User: A proline in a loop stands out in this site on a SpoVG family protein from Bacillota. How does the nanobody meet it?

Target: MNRQQNAVRPSESPPMEIEVKIYRPSPKGPVLADASVTLNGCFAIRGVQVREGKNGPFISMPSRQVRGEYRDICFPCTREFKQSFDQAVLNAYRMELTQDMEQPPEEQLEQDGPALGGMTM

Starting nanobody: QVQLVESGGGLVQAGGSLRLSCAASGFTISNSLMRWYRQAPGKEREWVAAIRGSRGRTYYADSVKGRFTISRDNAKNTVYLQMNSLKPEDTAVYYCNVYAFESPVTLPAYWGQGTQVTVSA

This is the structural model for those sequences.
């Protein structure tokens, strides 16, 4: 049997582990919460937001302006992973709405450029 | 079949009080962010109050703090808005709103049909 009859190769990688922390939940939009997402315990994405939408909350990735338009810095690039990613963030947000836990301290993952902090000239 | 039904609106003199109810079905209110909004003629819908979490944390718009109280009865699956010291500017249709969990990837918004509150001078 020729395996190349299947134009698509199945993924053999284990599912990516997605951990979400929710920060600063708000009772109203436009930003309902900030989120930090850690992939496989080893890659952190900051600046993810849960935002108010007409049909419910949606996930906004960190972005920057390029030629007057906002473009995501990073993003799920397959349909399957986008569904898993969005599901993980929305589930964490829903749990935050029900648990009423104290907001954890903001993590010190901000990038204070060392060049700025080291430029004592 | 998430449904929200508001009631308790009416005509009241300035300085008076009303209690609005939002009866919910198809989900458990203690697991949700339950919100009151209002819309005066010719104005955008504005957020008024919210209650969430297992401990029932509450939030209020500045314009209603000290006058309005949001509460809930989890056994009756009903949210209330006690409105005291009413002013003519509180005249609006009042809506309750929820994000209800229906699937792992969606958190759709549901609105009631609204109840009219009219505060005469």
């Amino acid at each position: 049997m020729n395996r190349q009859q299947n134009a698509v190769r199945p993924s053999e990688s284990p599912p990516m582990e997605i951990e979400v922390k929710i920060y600063r939940p708000s009772p109203k939009g436009p930003v309902l919460a900030d989120a930090s997402v850690t992939l496989n315990g080893c890659f952190a994405i900051r600046g993810v937001q849960v935002r108010e939408g007409k049909n419910g909350p949606f996930i906004s990735m960190p972005s920057r302006q390029v030629r007057g338009e906002y473009r995501d810095i990073c993003f799920p690039c397959t349909r399957e992973f986008k569904q898993s990613f969005d599901q993980a963030v929305l589930n964490a947000y829903r749990m935050e709405l029900t648990q009423d836990m104290e907001q954890p301290p903001e993590e010190q993952l901000e990038q204070d450029g060392p060049a700025l902090g080291g430029m004592t000239m | 079949q998430v449904q929200l039904v508001e009631s308790g609106g009416g005509l009241v003199q300035a300085g008076g009080s009303l209690r609005l109810s939002c009866a919910a079905s198809g989900f458990t209110i203690s697991n949700s962010l339950m919100r009151w909004y209002r819309q005066a003629p010719g104005k955008e819908r504005e957020w008024v109050a919210a209650i969430r979490g297992s401990r029932g944390r509450t939030y209020y718009a500045d314009s209603v703090k000290g006058r309005f109280t949001i509460s809930r009865d989890n056994a009756k699956n009903t949210v209330y808005l006690q409105m005291n010291s009413l002013k003519p500017e509180d005249t609006a249709v009042y809506y309750c709103n929820v994000y209800a969990f229906e699937s792992p990837v969606t958190l759709p918004a549901y609105w009631g049909q609204g109840t009219q509150v009219t505060v005469s001078a």

Expert: That is target Pro27, surrounded by binder Leu33, Arg35, Trp47 and Tyr59. The binder's CDR2 loop meets the end of a target helix around Leu97, while CDR3 lies along that helix and reaches target Pro57. Numbering runs sequentially along each chain. All structures and binding changes here are computed predictions rather than measurements.

User: What happens with binder Arg52 to Asn, Arg57 to Ser and Tyr99 to His?

Expert: Together they are predicted to weaken binding greatly. In the starting design, Arg52 hydrogen-bonds to the backbone of target Glu96, Arg57 grazes Asp100, and Tyr99 rests on Leu32, Gly56 and Pro57 while bonding to Glu52. The candidate has no reliable pose, and no replacement can be singled out.

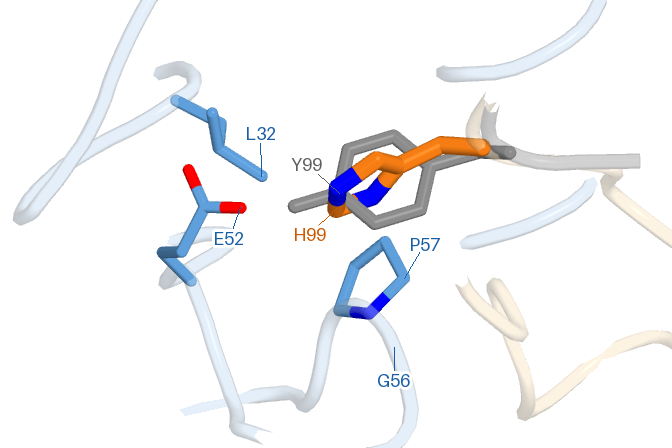
Binder Tyr99 to His is overlaid on the earlier pose, with the old side chain gray, the new one orange, and target Leu32, Glu52, Gly56 and Pro57 blue. Dashes in these pictures mark polar contacts in a single prediction; the discussion ignores those that don't recur across predictions.

User: And binder Gly53 to Phe with Pro104 to Ala?

Expert: This is expected to be a much weaker binder. Gly53's backbone hydrogen bond to target Leu97 gives way to a ring against Thr98, and binder Asn31, Arg52 and Tyr99 lose some packing. Ala104 still touches target Gln87, so bulk in CDR2 is the likelier cause, though it is not isolated.

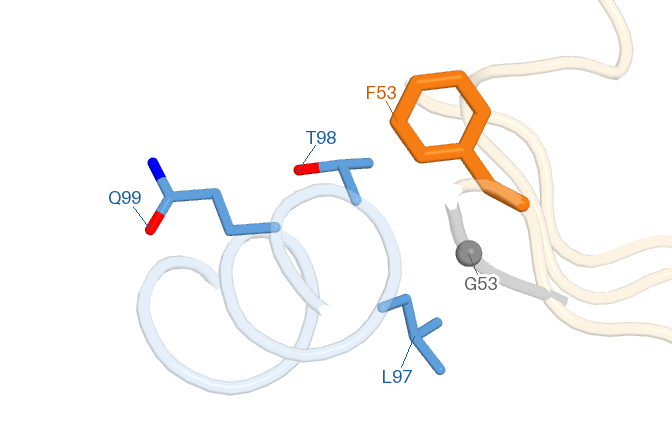
Binder Gly53 to Phe is shown in the new pose beside target Leu97, Thr98 and Gln99.

User: What about binder Arg35 to Lys and Arg57 to His?

Expert: The pair is predicted to be very harmful, leaving no dependable pose. Arg57 is peripheral, but Arg35 in CDR1 both bonds to the backbone of target Pro27 and forms a salt bridge with Glu52. Lysine keeps the charge but may be unable to span those partners.

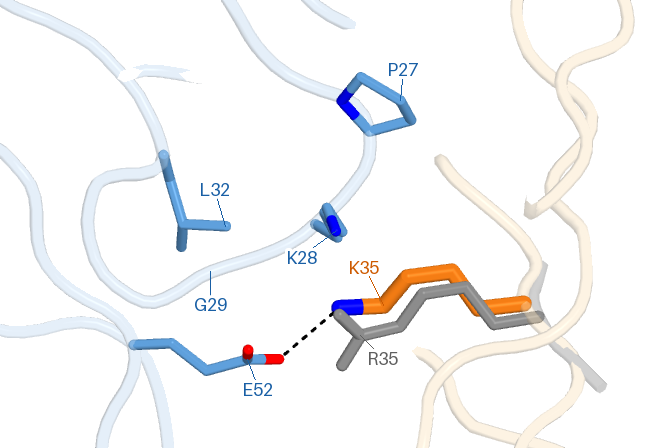
Binder Arg35 to Lys appears near target Pro27, Lys28 and Glu52.

User: How does binder Leu33 to Ile fare alone?

Expert: It is predicted to weaken binding sharply. Both isomers touch target Pro27 and Leu97, so the contacts do not explain the loss. Isoleucine branches closer to the backbone, which may fit this CDR1 position poorly.

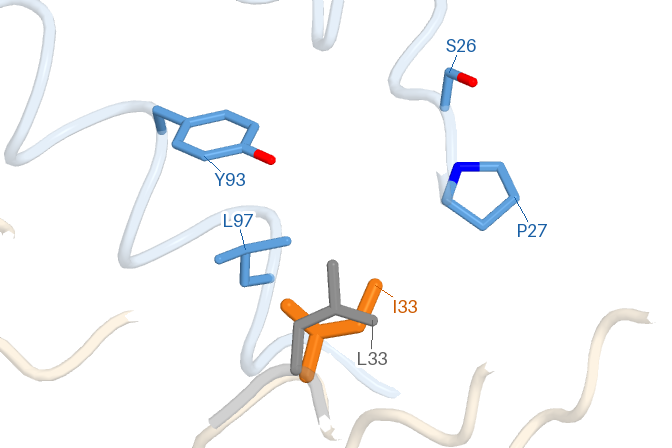
Binder Leu33 to Ile is shown with target Ser26, Pro27, Tyr93 and Leu97.

User: Suppose the binder takes Leu33 to Arg and Arg52 to Gly.

Expert: A far weaker binder is expected, and its placement is uncertain. A charge replaces the hydrocarbon against target Pro27 and Leu97, while glycine removes the side chain that reaches Glu96. Either could contribute.

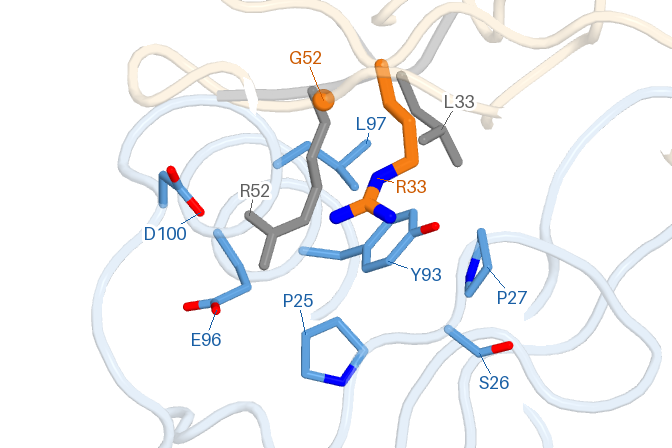
Binder Leu33 to Arg and Arg52 to Gly are overlaid on the earlier pose near target Pro27, Glu96 and Leu97.

User: What of binder Leu33 to Phe, Arg35 to Leu and Ala109 to Val?

Expert: These are predicted to be very harmful, with no trustworthy pose. Leucine cannot reproduce Arg35's salt bridge to target Glu52, and phenylalanine may crowd Pro27. Ala109 in CDR3 only skims the target around Asn55, and valine's effect there is unknown.

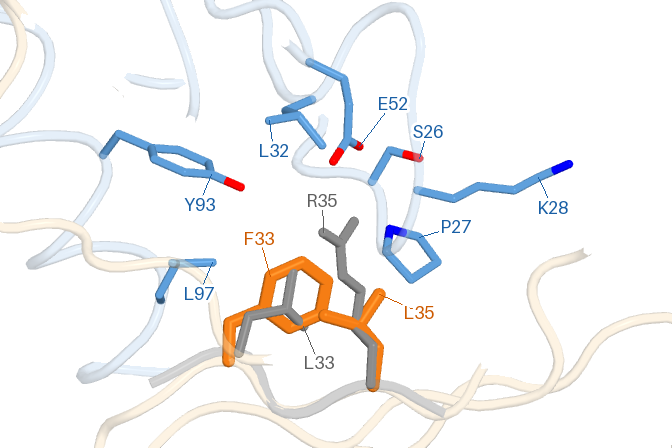
Binder Leu33 to Phe and Arg35 to Leu are overlaid on the earlier pose near target Pro27, Glu52 and Leu97.

User: And binder Ser32 to Glu, Leu33 to Ile and Leu107 to Ala?

Expert: Binding is predicted to weaken greatly, and the candidate cannot be placed reliably. Ile33 is already damaging alone. Shortening Leu107 in CDR3 may also sacrifice packing on target Pro57 and Tyr93, whereas binder Ser32 only brushes target Thr98.

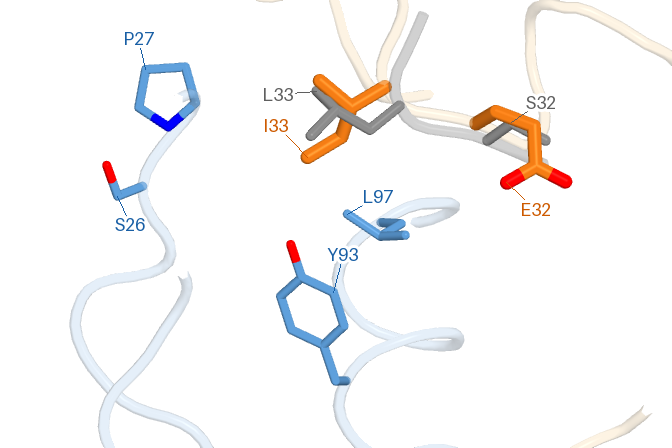
Binder Leu33 to Ile and Ser32 to Glu appear with target Pro27, Tyr93 and Leu97.

User: What follows from binder Ser54 to Arg, Ala100 to Thr and Val105 to Ser?

Expert: They are predicted to be harmless but bring no gain, so the starting design remains the incumbent. Arg54 keeps serine's backbone hydrogen bond to target Thr98, which needs no particular side chain. In CDR3, position 100 has no lasting target contact either way, and position 105 still just grazes target Gln87 and Leu90.

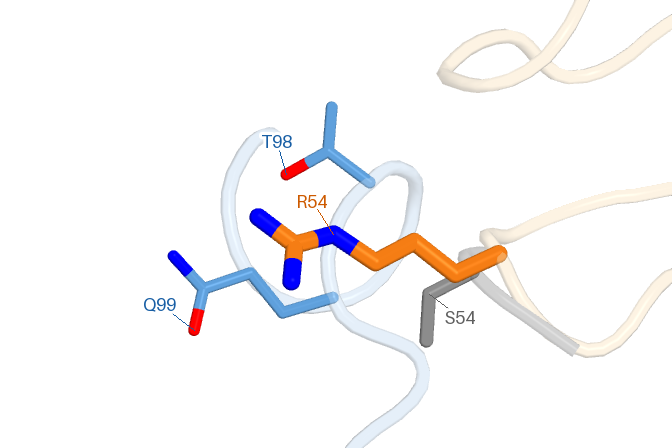
Binder Ser54 to Arg is shown beside target Thr98 and Gln99.

User: How about binder Leu33 to Tyr?

Expert: That is expected to give a much weaker binder, without a credible pose. The space leucine fills between target Pro27 and Leu97 probably cannot accommodate a large ring with a polar tip.

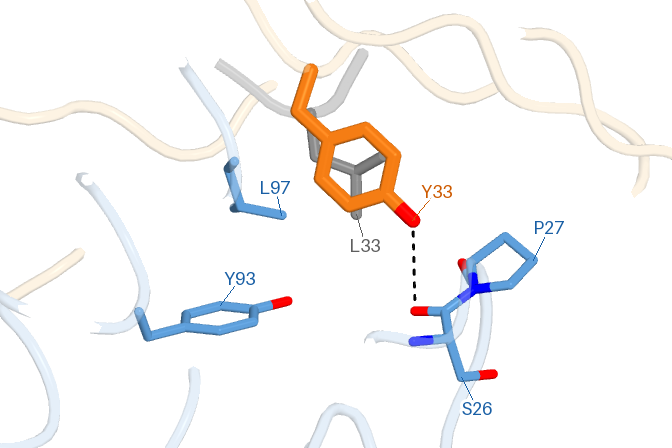
Binder Leu33 to Tyr appears among target Ser26, Pro27, Tyr93 and Leu97.

User: What do binder Tyr99 to Leu and Val105 to Tyr do?

Expert: They are predicted to strengthen binding, and this candidate becomes the incumbent. Leu99 keeps contact with target Pro57 but gives up Leu32, Gly56 and the hydrogen bond to Glu52. Tyr105 settles against target Gln87, which valine only grazes, as binder Pro104 loses its packing there. A better fit at either CDR3 position could account for the gain.

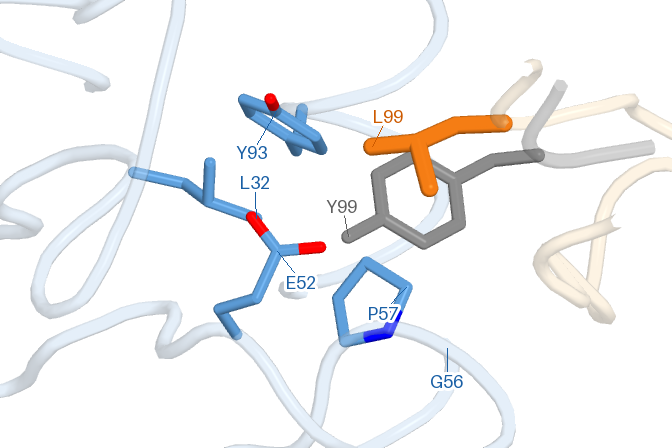
Binder Tyr99 to Leu is shown with target Leu32, Glu52, Pro57 and Tyr93.

User: On that background, what about binder Gly53 to Asp and Pro104 to Ser?

Expert: The combination is predicted to be very harmful. Asp53 retains the backbone bond to target Leu97 and touches Thr98, but it brings a negative charge close to Asp100, suggesting repulsion. Since the phenylalanine candidate also fares badly, there may simply be little room for a side chain here. Binder Arg35 also loses its bond to target Pro27. Position 104 stays in light contact, although losing proline, as both candidates do, could loosen CDR3.

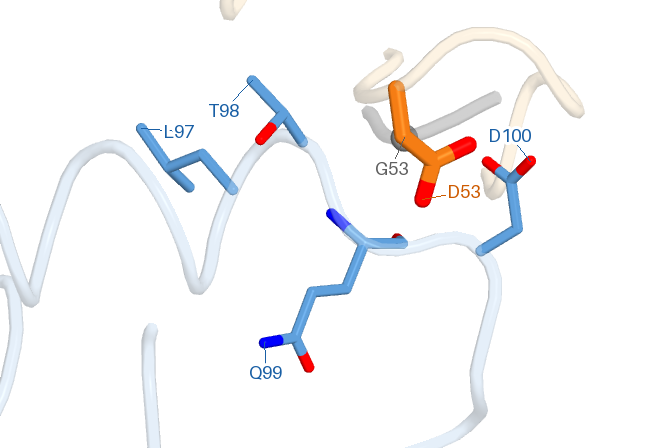
Binder Gly53 to Asp appears beside target Leu97, Thr98 and Asp100.

User: And binder Leu99 to Asn?

Expert: It is predicted to weaken binding. Asparagine still touches target Pro57, but binder Arg35 loses its bond to target Pro27, and binder Phe101 comes off target Leu97. A small polar amide probably suits this largely nonpolar patch less well than leucine.

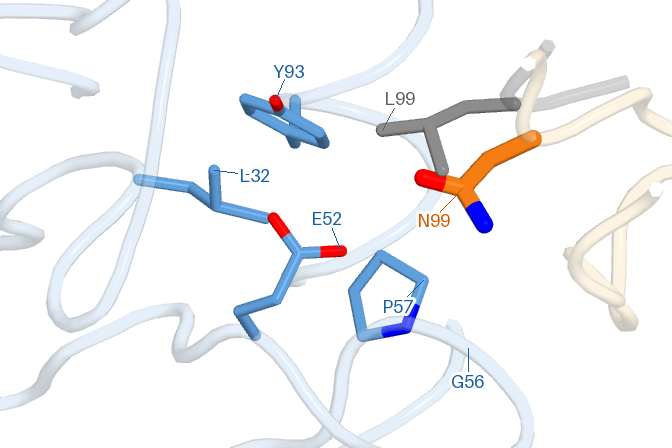
Binder Leu99 to Asn is shown near target Leu32, Glu52 and Pro57.

User: What does binder Asn31 to Thr change?

Expert: Predicted binding is essentially unchanged, and the incumbent stays. Either small polar side chain rests against target Thr98 from CDR1. Binder Phe101 loses contact with target Leu97 here too, apparently at little cost.

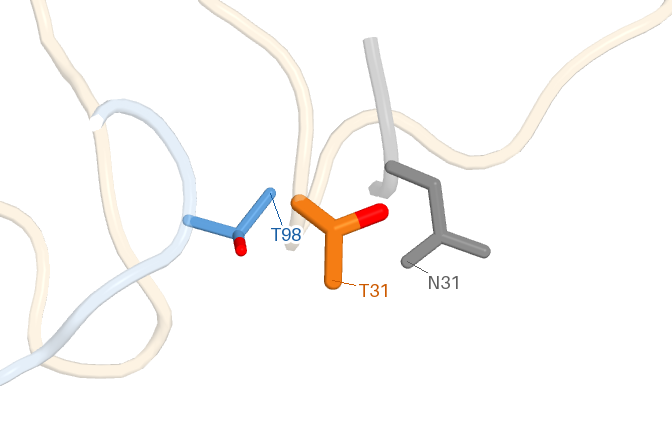
Binder Asn31 to Thr appears next to target Thr98.

User: How does binder Arg35 to Glu fare?

Expert: It is predicted to weaken binding severely, and no reliable pose emerges. Arginine bonds to the backbone of target Pro27 and pairs with target Glu52. Glutamate is shorter, lacks arginine's hydrogen-bond donors and would face that acid with a like charge. Together with the lysine and leucine candidates, this suggests the position needs both the positive charge and the broad, forked tip of arginine.

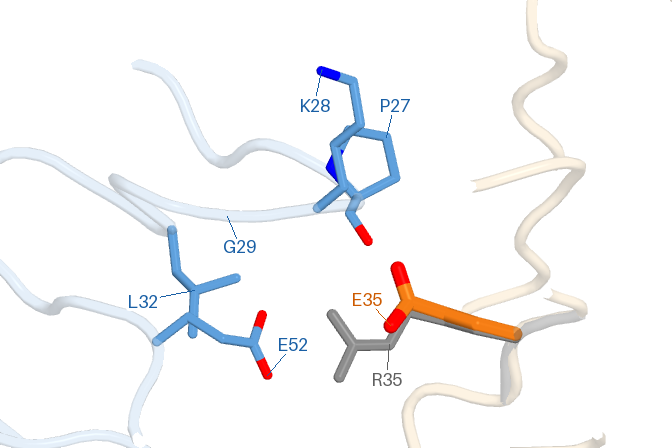
Binder Arg35 to Glu is overlaid on the earlier pose near target Pro27, Lys28, Leu32 and Glu52.

User: What about binder Ser54 to Arg by itself?

Expert: This replacement is predicted to be helpful and is carried forward. In the incumbent, Ser54 only brushes target Thr98 and Asp100. Arg54 lies against Thr98, forms a salt bridge with Asp100 and takes over binder Gly53's backbone bond to Leu97. Elsewhere, binder Ala50, Arg52 and Leu99 gain packing, while Leu33 loses some.

Charge pairing plausibly helps. The earlier neutral candidate with Arg54 lacks this salt bridge, so the benefit seems to depend on the rest of the binder.

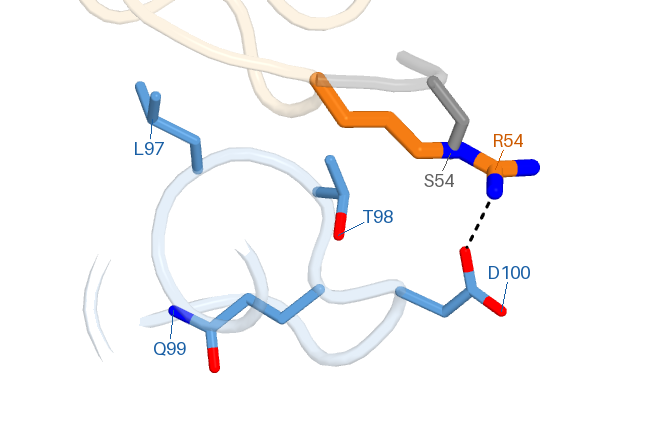
Binder Ser54 to Arg is shown with target Leu97, Thr98, Gln99 and Asp100.

User: And binder Arg52 to Ser with Arg54 to Ser?

Expert: A weaker binder is expected, so both arginines stay. The salt bridges from CDR2 to target Glu96 and Asp100 disappear. Ser52 still touches target Leu97 and bonds to its backbone, while Ser54 merely skims the surface. The pose shifts, and binder Asn31, Leu99 and Phe101 lose packing as Leu33 and Ala109 gain contacts. The new contacts apparently do not make up for the lost charge pairs, though undoing Arg54 could explain the loss by itself.

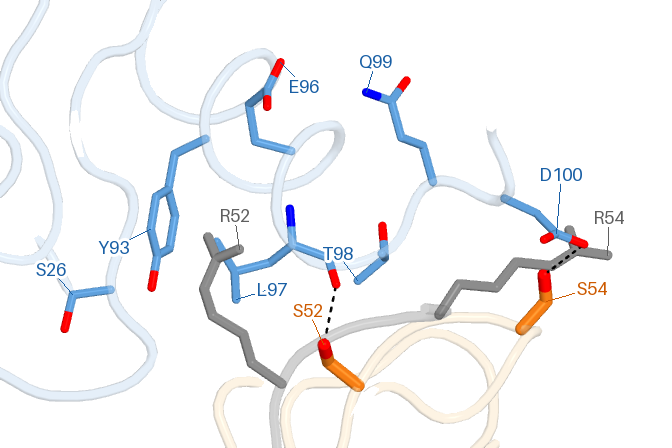
Binder Arg52 to Ser and Arg54 to Ser appear near target Glu96, Leu97, Thr98 and Asp100.

User: What comes of binder Ala100 to Thr, Glu102 to Leu and Tyr105 to Ser?

Expert: They are predicted to strengthen binding, and the candidate becomes the incumbent. Binder positions 100 and 102 have no lasting target contact before or after, and Ser105 gives up tyrosine's packing on target Gln87 and Asn91, so direct contacts do not explain the gain. Elsewhere, binder Arg55 gains a salt bridge with target Glu96, and the backbone of binder Pro104 bonds to target Gln87, while binder Arg35 loses its bond to target Pro27 and binder Leu99 and Phe101 shed some packing. CDR3 may settle differently, or removing a negative charge may suit a site with several acids, but no single replacement can take the credit.

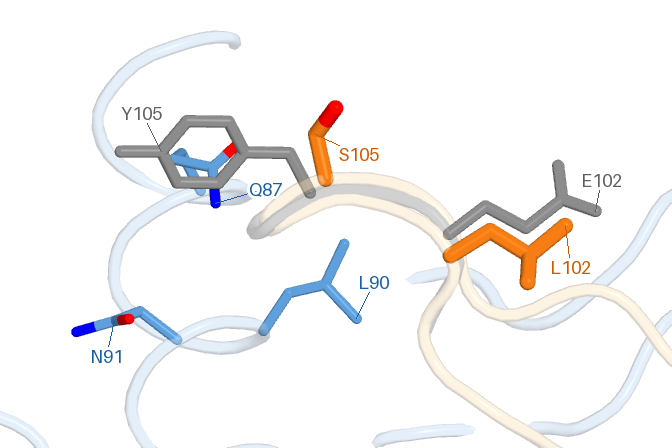
Binder Tyr105 to Ser and Glu102 to Leu are shown with target Gln87, Leu90 and Asn91.

User: Which design comes out best overall?

Expert: That last candidate does, and it is expected to be a far stronger binder than the starting design, with a confidently modelled interface. Relative to the start, it carries Ser54 to Arg, Tyr99 to Leu, Ala100 to Thr, Glu102 to Leu and Val105 to Ser.

Final nanobody: QVQLVESGGGLVQAGGSLRLSCAASGFTISNSLMRWYRQAPGKEREWVAAIRGRRGRTYYADSVKGRFTISRDNAKNTVYLQMNSLKPEDTAVYYCNVLTFLSPSTLPAYWGQGTQVTVSA

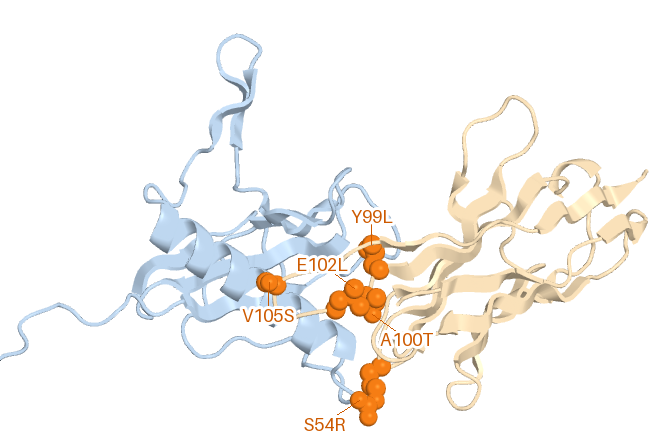
The whole final complex is shown with the target pale blue, the binder pale orange, and the side chains that differ from the start as orange spheres.

User: So what does this target want from a binder?

Expert: The predictions favor a close fit around target Pro27, supplied by binder Leu33, Trp47, Ala50 and Tyr59, with binder Arg35 paired to target Glu52. Position 33 appears to need leucine's exact shape, and every candidate that replaces Arg35 fares badly.

In CDR2, they favor arginines at 52, 54 and 55, facing the acidic stretch around target Glu96 and Asp100. In CDR3, they favor nonpolar side chains: Leu99 against target Leu32, Phe101 along the helix at target Tyr93, Arg94 and Leu97, and Leu107 on target Pro57 and Tyr93. Binder positions 31, 100, 102 and 105 leave more room for variation.

They argue against rings or early branching at binder position 33, an acid at 35 and a small polar side chain at 99. Binder Gly53 and Pro104 are best kept as well, although these two only ever change together and their separate roles remain uncertain.